Interface edits in an antibody Fv against a DUF2249 domain-containing protein

The target was a DUF2249 domain-containing protein from Alphaproteobacteria: MSSEVPGSSWQDADGLHVDTRGLHPPDPMVAILWHIGRPGQFGPITAYFDRNPIFLLPELEELGWRYEYAMCEPDGVRLILRAAT

Starting Fv, numbered sequentially along each chain: VH: EVQLVESGGGLVQPGGSLRLSCAASGFTLSWFSMNWVRQAPGKGLEWVGEIKSIFRGGTTHYAESVKGRFTISRDDSKNSLYLQMNSLKTEDTAVYYCARDDRFGLPGEGNDEPYGPWGQGTTVTVSS VL: DIVMTQTPLSLSVTPGQPASISCKSSQSLQNKFGITGLNWVLQKPGQSPQRLIYEASYRVSGVPDRFSGSGSGTDFTLKISRVEAEDVGVYYCMQDYSLITFGQGTKLEIK

Predicted starting complex, target first:
């Protein structure tokens, strides 16, 4: 099921984690968009990227999702994603 | 390795219908917003319409010049995009291109291109 | 719809000389995230269109660095530092900030 989506994911006490590091376009964004589109998924989702996913931000807003940076460095970015509703 | 191949063009009389196809390879078509663009002989490029990705509900939008006559659809099982053209007019004579136009990369990375290619085009001639 | 206006519509250039094409949009193409939805597309004679520049200033992989894009807001420029014979064709600015629209095109010829 989720093994068909790019990247890897796991669940812990902080919620769902989606790791897109090491992936090439379009896979980082596809992975995030696939997960936030699952029925019953409202976050929090911790998303891991090699770079700041600036093209993802308009997509999140259009879909009614909020984001905040947990880490934003030249060598890695971590976002916390939550559904606005 | 990403490719788009249009087909289904031909000669048709005014008022007729044609269905164009765009076969995608090297990527999952439904994950992207896709566009049809046309070019009349000796003229510039004109946007025809779009179908948004599955993540955006697959909604469609059309240029005013074709609204109500053209319908964009896709078939995920065939990884293909379609343009159904009805009530064709002579001004619909053009080369029709499909294009992947989504921002799924990051600027400044050579192997991280945000956009996909255009197809080679298929020619539609509407003439009596 | 966002109207895209190109100038000039035709350009005849001696090989090795620079060329410059202007594109003006009827509204800003920059969203609140700093993304600028301005692209330059080249159609060589008998070929499909190909994107040269995205986000106003980023070259598509494989595009020679003699091509450069600049501008912001509503005013954009494509420059070719030294025109070569292979650069002939029609250049379009194209916005994808909203529903796609194209400029009228600029035909580049070698004189």
């Amino acid at each position: 099921m989720s093994s068909e989506v790019p990247g890897s994911s796991w669940q812990d006490a902080d919620g769902l984690h989606v790791d897109t590091r090491g992936l090439h376009p379009p896979d980082p964004m596809v992975a995030i968009l696939w997960h936030i589109g699952r029925p019953g998924q409202f976050g929090p989702i911790t998303a891991y990227f090699d770079r700041n996913p600036i093209f993802l931000l308009p997509e999140l807003e259009e879909l009614g999702w909020r984001y905040e940076y947990a880490m934003c460095e030249p060598d890695g970015v971590r976002l916390i994603l939550r559904a606005a509703t | 390795e990403v490719q788009l191949v249009e087909s289904g063009g031909g000669l048709v009389q005014p008022g007729g219908s044609l269905r164009l196809s765009c076969a995608a390879s090297g990527f999952t078509l439904s994950w992207f917003s896709m566009n049809w663009v046309r070019q009349a002989p000796g003229k510039g490029l004109e946007w025809v319409g779009e179908i948004k990705s599955i993540f955006r509900g697959g909604t469609t939008h059309y240029a005013e010049s074709v609204k109500g006559r053209f319908t964009i659809s896709r078939d995920d099982s065939k990884n293909s995009l379609y343009l159904q053209m009805n009530s064709l007019k002579t001004e619909d004579t053009a080369v029709y291109y499909c294009a992947r136009d989504d921002r799924f990369g990051l600027p400044g990375e050579g192997n991280d291109e945000p956009y996909g290619p255009w197809g080679q085009g298929t020619t539609v001639t509407v003439s009596s | 719809d966002i109207v895209m206006t190109q100038t000039p519509l035709s350009l005849s250039v001696t090989p090795g000389q620079p060329a410059s094409i202007s594109c003006k949009s009827s509204q800003s193409l920059q969203n609140k995230f700093g993304i600028t939805g301005l692209n330059w597309v080249l159609q060589k004679p008998g070929q499909s269109p190909q994107r040269l520049i995205y986000e106003a200033s980023y070259r598509v992989s494989g595009v020679p660095d003699r091509f450069s894009g600049s501008g912001s807001g509503t005013d954009f420029t494509l420059k070719i530092s030294r025109v070569e014979a292979e650069d002939v064709g029609v250049y379009y600015c194209m916005q994808d900030y909203s529903l796609i629209t194209f400029g009228q095109g600029t035909k580049l010829e070698i004189k």

All structures were computed, and each outcome came from comparing predicted interfaces rather than from measurement.

(1) Binding with heavy-chain F55G and light-chain E55R was predicted to worsen sharply. In the starting design, heavy-chain Phe55 in CDR-H2 lay against Leu33 and Trp34 on a target helix, while light-chain Glu55 in CDR-L2 touched the target's own Phe55. Glycine removed a hydrophobic ring, and arginine reversed a charge. Either could have caused the loss, but the candidate could not be placed reliably on the target. The starting design remained the parent, the running best on which edits were made.

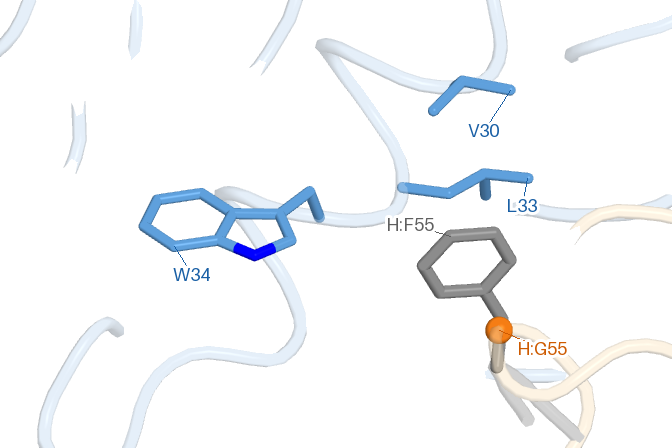
Heavy-chain F55G is laid onto the parent's pose, with the old side chain in gray, the new residue in orange and target Val30, Leu33 and Trp34 in blue. Throughout, dashed lines are the polar contacts of just the one model drawn; only those that persist from model to model count as bonds in the text.

(2) When it came to heavy-chain F55P and P114L, predicted binding got worse. The first edit took the aromatic ring away from target Leu33 and Trp34 and constrained the CDR-H2 backbone. The second replaced a CDR-H3 proline that had rested on target Phe55. With the new pose uncertain, lost packing could not be told apart from altered loop shape. Neither edit was kept.

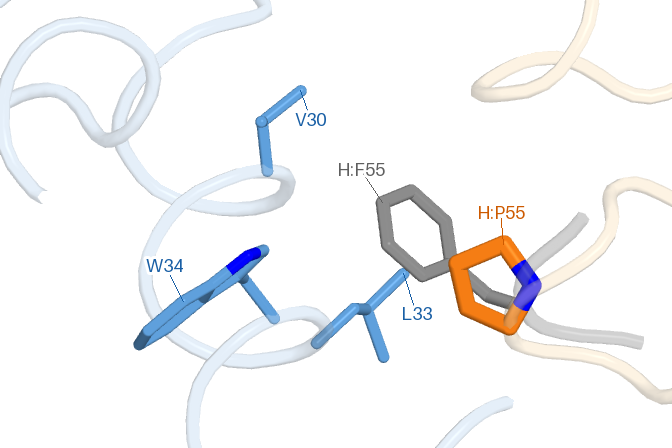
Heavy-chain F55P is shown with target Val30, Leu33 and Trp34.

(3) What heavy-chain P107S and light-chain K32Y did to modelled binding was weaken it. Heavy-chain Pro107 in CDR-H3 had contacted target Phe55, and light-chain Lys32 in CDR-L1 had formed a salt bridge with target Glu61. Serine offers less nonpolar surface than proline, and tyrosine cannot supply the positive charge, so both edits were plausible liabilities. No dependable structure emerged to distinguish them, and the parent was retained.

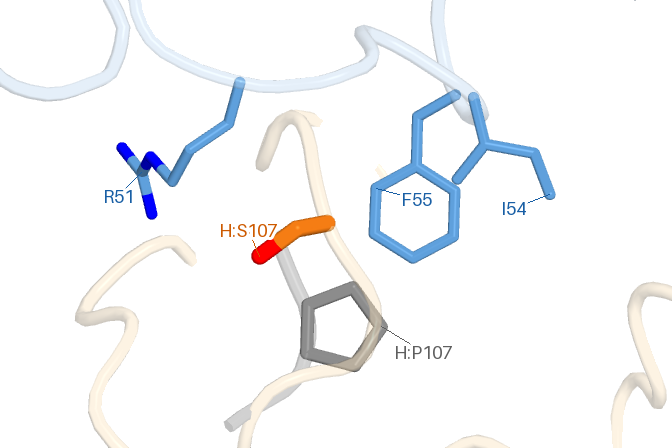
Heavy-chain P107S is laid onto the parent's pose beside target Arg51, Ile54 and Phe55.

(4) Under heavy-chain R56F, the predicted interface became stronger. The CDR-H2 arginine had formed salt bridges with target Glu59 and Glu62. Phenylalanine gave these up but packed against both glutamates and also reached target Leu33 and Leu63. Covering these helical leucines was probably worth more than the charge pairs, which often contribute little when exposed to water. This candidate became the parent.

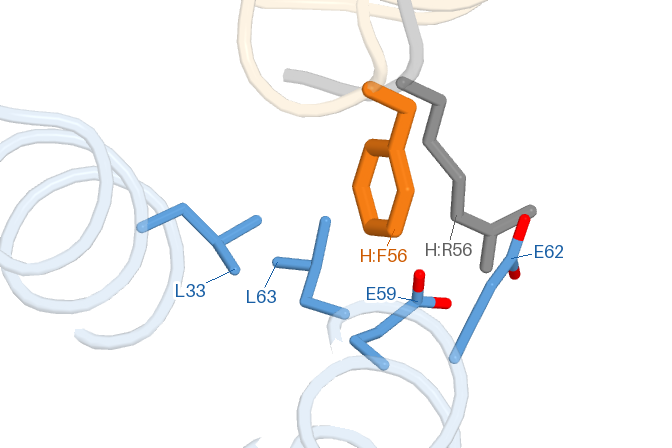
Heavy-chain R56F is shown with target Leu33, Glu59, Glu62 and Leu63.

(5) Binding with heavy-chain G105K was predicted to hold about level. The CDR-H3 glycine had only grazed target Pro25, Met29 and Phe55, and lysine made similarly marginal contact with the latter two. The long side chain apparently fitted into this loop without finding a useful partner. The parent was unchanged.

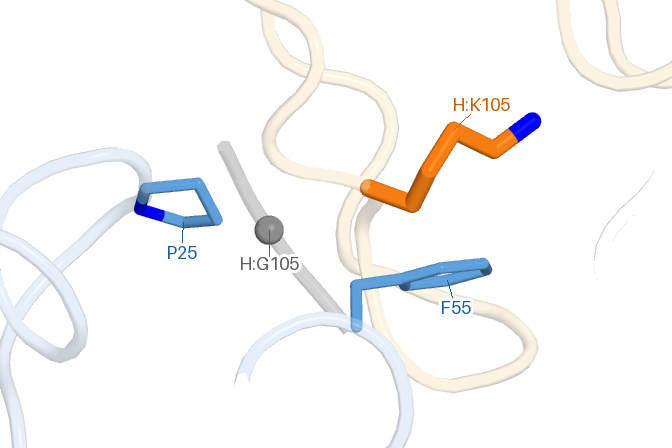
Heavy-chain G105K is shown with target Pro25 and Phe55.

(6) For heavy-chain E109Q together with light-chain I35R, computed binding got much worse. Heavy-chain Glu109 in CDR-H3 had touched target Pro25 and formed a salt bridge with target Arg51. Light-chain Ile35 in CDR-L1 had sat against target Ile54, Phe55 and Pro58, a nonpolar patch likely to suit a charged arginine poorly. The complex was too uncertain to assign the loss to either edit, and both were dropped.

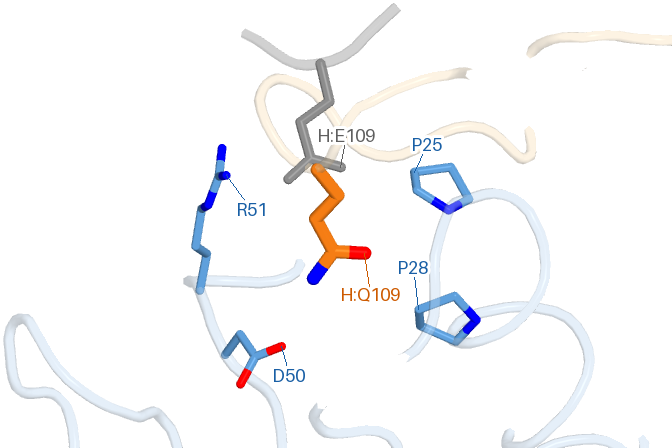
Heavy-chain E109Q is laid onto the parent's pose near target Pro25, Pro28, Asp50 and Arg51.

(7) Heavy-chain E109W and light-chain E55L left predicted binding roughly as it was. Tryptophan lost the salt bridge to target Arg51 but lay against target Pro25 and Pro28, while leucine preserved the light-chain contact with target Phe55. Elsewhere, heavy-chain Trp31 gained contact with target Pro6, whereas heavy-chain Leu106, heavy-chain Pro107 and light-chain Phe33 lost their packing against target Pro53, Ile54 and Glu61, respectively. Gains and losses may have cancelled, and the parent stayed in place.

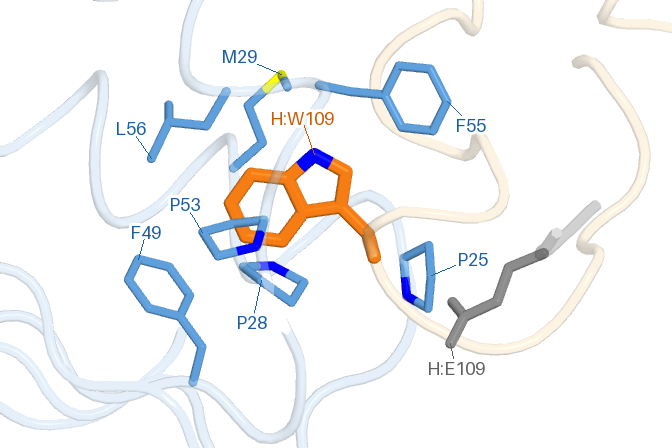
Heavy-chain E109W is shown with the parent laid onto the new pose, among target Pro25, Pro28, Met29, Phe49, Pro53, Phe55 and Leu56.

(8) Under heavy-chain G105N and E109T, the modelled interface became neither clearly stronger nor weaker. Asparagine settled against target Pro25, which glycine had only brushed. Threonine also contacted that proline but lost the glutamate's interactions with target Arg51. As in candidate 7, this salt bridge appeared dispensable, at least when other packing was added. The edits were not carried forward.

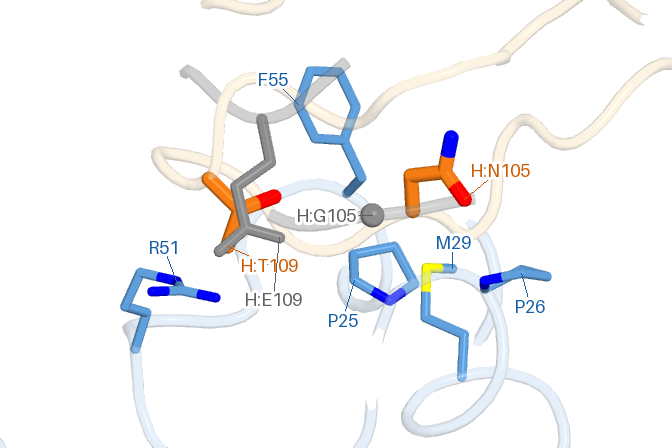
Heavy-chain E109T and G105N are shown with target Pro25, Pro26, Met29, Arg51 and Phe55.

(9) Binding with light-chain F33L was predicted to worsen greatly. This CDR-L1 phenylalanine had covered Leu57, Pro58 and Glu61 on a target helix, and the leucine variant had no well-defined binding pose. Because the edit stood alone and preserved hydrophobicity, the result suggested that the site needed the breadth or flat shape of the ring. The parent kept its phenylalanine.

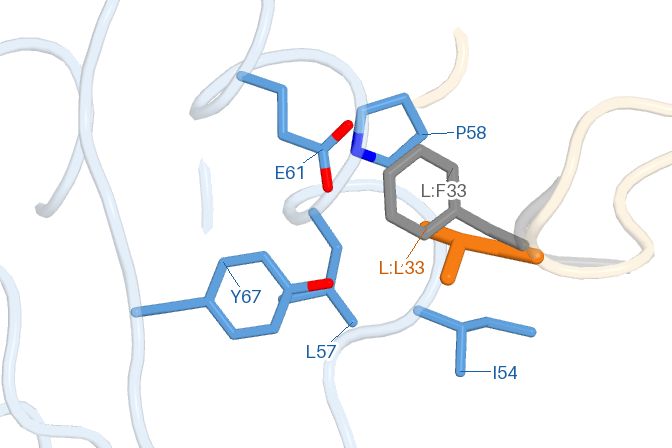
Light-chain F33L is shown with target Ile54, Leu57, Pro58, Glu61 and Tyr67.

(10) In the case of heavy-chain E109Q and light-chain N31Y, expected binding got far worse. Glutamine removed the charge that had paired with target Arg51, and tyrosine added bulk where light-chain Asn31 in CDR-L1 had scarcely reached target Pro58. The new contacts could not be established. Candidates 7 and 8 had tolerated losing the salt bridge, so a disturbance of CDR-L1 was plausible. However, E109Q had also been part of the large loss in candidate 6, and a penalty specific to glutamine remained possible. Both edits were discarded.

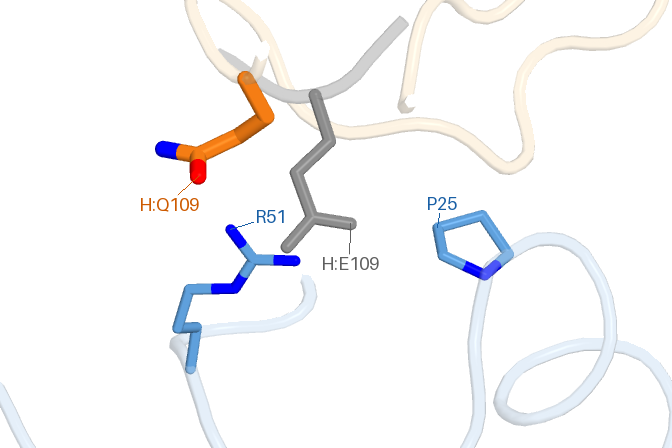
Heavy-chain E109Q is shown with target Pro25 and Arg51.

(11) The predicted effect of heavy-chain F55Y was to weaken binding. Tyrosine added only a hydroxyl to the ring that had rested on target Leu33 and Trp34, yet the Fv's placement became uncertain. This hydrophobic site may have lacked either room or a hydrogen-bond partner for the polar group. The parent was retained.

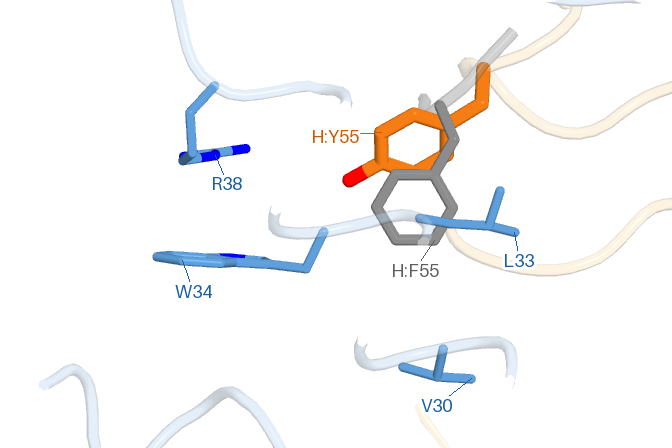
Heavy-chain F55Y is shown with target Val30, Leu33, Trp34 and Arg38.

(12) Under heavy-chain F56I and G105N, the computed interface became much weaker. Heavy-chain Phe56 had spanned target Leu33, Glu59, Glu62 and Leu63, whereas heavy-chain Gly105 had made only glancing contacts. No trustworthy pose was obtained. Since G105N had been tolerated in candidate 8, the likelier cause was that the shorter, branched isoleucine could not cover the same surface as the ring. Neither edit was adopted.

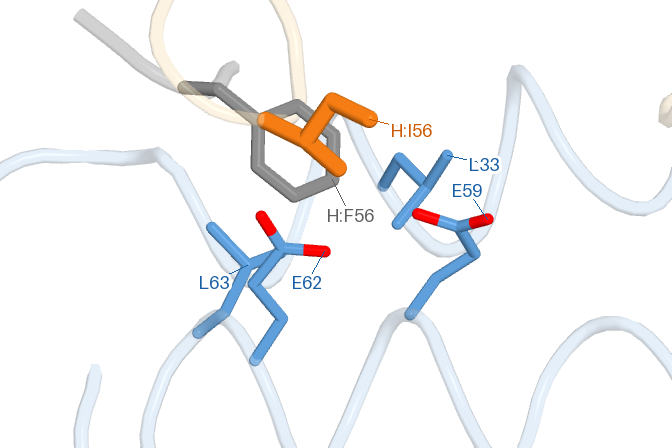
Heavy-chain F56I is shown with target Leu33, Glu59, Glu62 and Leu63.

(13) Binding with heavy-chain F104L and P107Q was predicted to improve. At CDR-H3 position 104, phenylalanine had packed against target Met29 alone in the parent, while leucine reached both Met29 and Leu33. Glutamine traded the proline's packing against target Ile54 and Phe55 for faint contacts with those residues and with target Pro25 and Arg51. Heavy-chain Glu109 also stopped packing against target Arg51. Leucine may have fitted the helix better, but the contacts did not fully explain the gain. Both edits passed into the new parent.

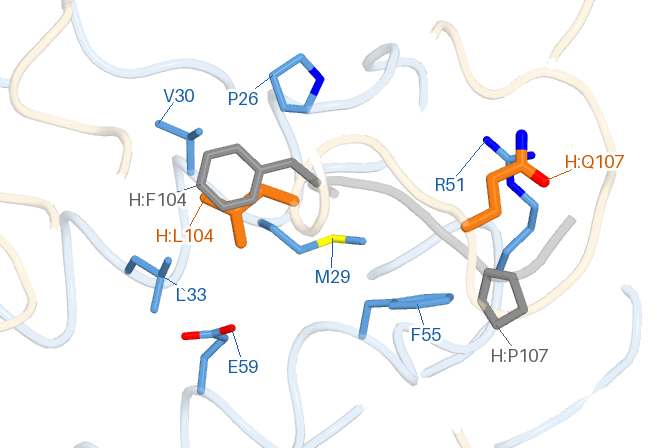
Heavy-chain P107Q and F104L are shown with target Pro26, Met29, Val30, Leu33, Arg51, Phe55 and Glu59.

(14) When it came to heavy-chain G105K and G108P, predicted binding got far better. Both CDR-H3 glycines had merely skimmed the target, whereas the lysine and proline each packed against target Phe55. Between them, heavy-chain Leu106 gained contact with target Phe49 and formed backbone-to-backbone hydrogen bonds with target Ile54 and Phe55. Replacing two flexible residues probably held the loop in a shape suited to this pairing. G105K alone had been neutral in candidate 5, so the gain may have depended on the proline or on the edits inherited from candidate 13. This candidate became the parent.

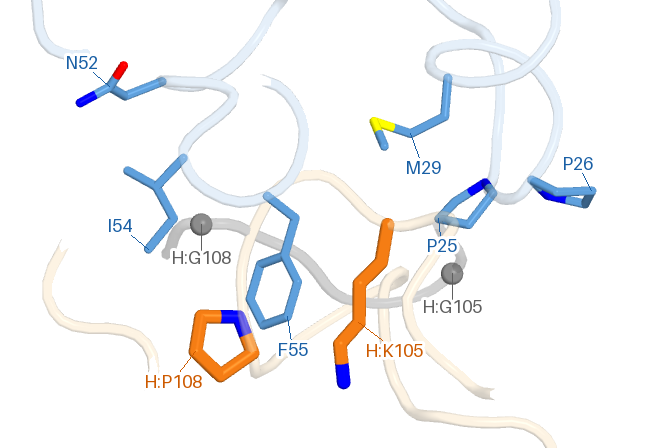
Heavy-chain G105K and G108P are shown with target Pro25, Pro26, Met29, Asn52, Ile54 and Phe55.

(15) What heavy-chain F55V and N111W did to computed binding was weaken it. The phenylalanine had covered target Val30, Leu33 and Trp34, while valine contacted target Leu33 and Leu63. In CDR-H3, tryptophan packed against target Pro25, which asparagine had hardly touched. Heavy-chain Trp31 also gained contact with target Leu33 and Trp34, as did heavy-chain Gln107 with target Ile54. These additions apparently failed to make up for the missing ring, although the two edits were not separated. The parent was kept.

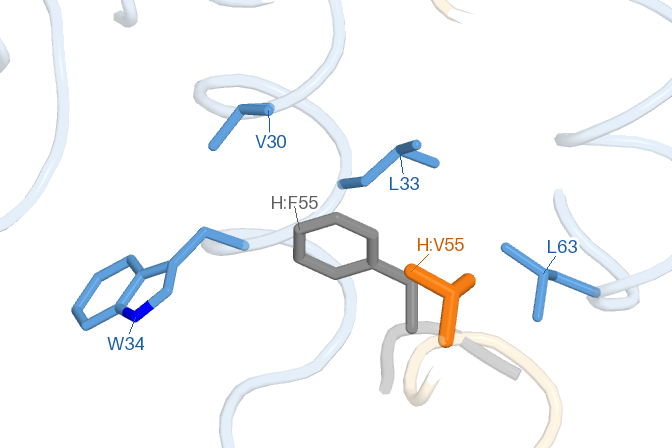
Heavy-chain F55V is shown with target Val30, Leu33, Trp34 and Leu63.

(16) Under heavy-chain K105S and Q107Y, the predicted interface became weaker. Serine only grazed target Phe55, against which lysine had packed. Glutamine had contacted target Arg51 and hydrogen-bonded to the backbone of target Asn52; tyrosine bonded instead to the backbone of target Asp50 and lay along target Arg51, Asn52 and Pro53. Heavy-chain Pro108 gained contact with target Ile54. The lost lysine packing or the shifted hydrogen bond may have outweighed the added contacts. Neither edit was retained.

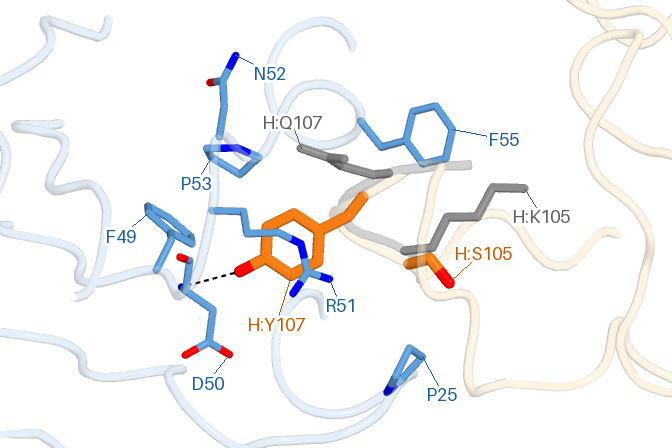
Heavy-chain Q107Y and K105S are shown with target Pro25, Phe49, Asp50, Arg51, Asn52, Pro53 and Phe55.

The best design overall was candidate 14, which carried heavy-chain R56F, F104L, G105K, P107Q and G108P with an unchanged light chain. Its interface was modelled with confidence, and it was predicted to bind far better than the starting Fv.

Final sequence: VH: EVQLVESGGGLVQPGGSLRLSCAASGFTLSWFSMNWVRQAPGKGLEWVGEIKSIFFGGTTHYAESVKGRFTISRDDSKNSLYLQMNSLKTEDTAVYYCARDDRLKLQPEGNDEPYGPWGQGTTVTVSS VL: DIVMTQTPLSLSVTPGQPASISCKSSQSLQNKFGITGLNWVLQKPGQSPQRLIYEASYRVSGVPDRFSGSGSGTDFTLKISRVEAEDVGVYYCMQDYSLITFGQGTKLEIK

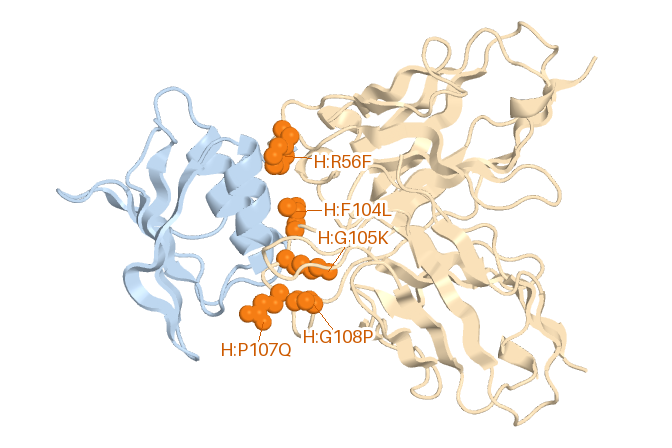
The whole final complex is shown with the target in pale blue, the binder in pale orange and the side chains that differ from the start as orange spheres.

Taken together, the predictions favored nonpolar coverage of the target's helices. Phenylalanine was the preferred residue among those tried at three positions: heavy-chain 55, against target Val30, Leu33 and Trp34; heavy-chain 56, against target Glu59, Glu62 and Leu63; and light-chain 33, against target Leu57, Pro58 and Glu61. Each preference was supported by a single-edit comparison. Heavy-chain Trp31 and Phe32, which were never varied, joined heavy-chain Leu104 around target Pro26.

The predictions also favored a CDR-H3 with fewer glycines, fitted closely around target Phe55. Heavy-chain Lys105 and Pro108 packed against that ring, while heavy-chain Leu106 and Gln107 hydrogen-bonded to the nearby target backbone. Light-chain Ile35 added hydrophobic contact at the same patch, and light-chain Lys32 supplied a positive charge for target Glu61, although the support for these choices came from contacts and paired edits.

The models argued against smaller side chains at the three phenylalanine positions, a hydroxyl on the ring at heavy-chain 55 and, less certainly, a charge at light-chain 35 or extra bulk at light-chain 31. Salt bridges from heavy-chain 56 and 109 could be given up, and added contacts alone did not ensure a gain. Predicted binding was strongest where well-fitted hydrophobic side chains were combined with hydrogen bonds to the target's backbone.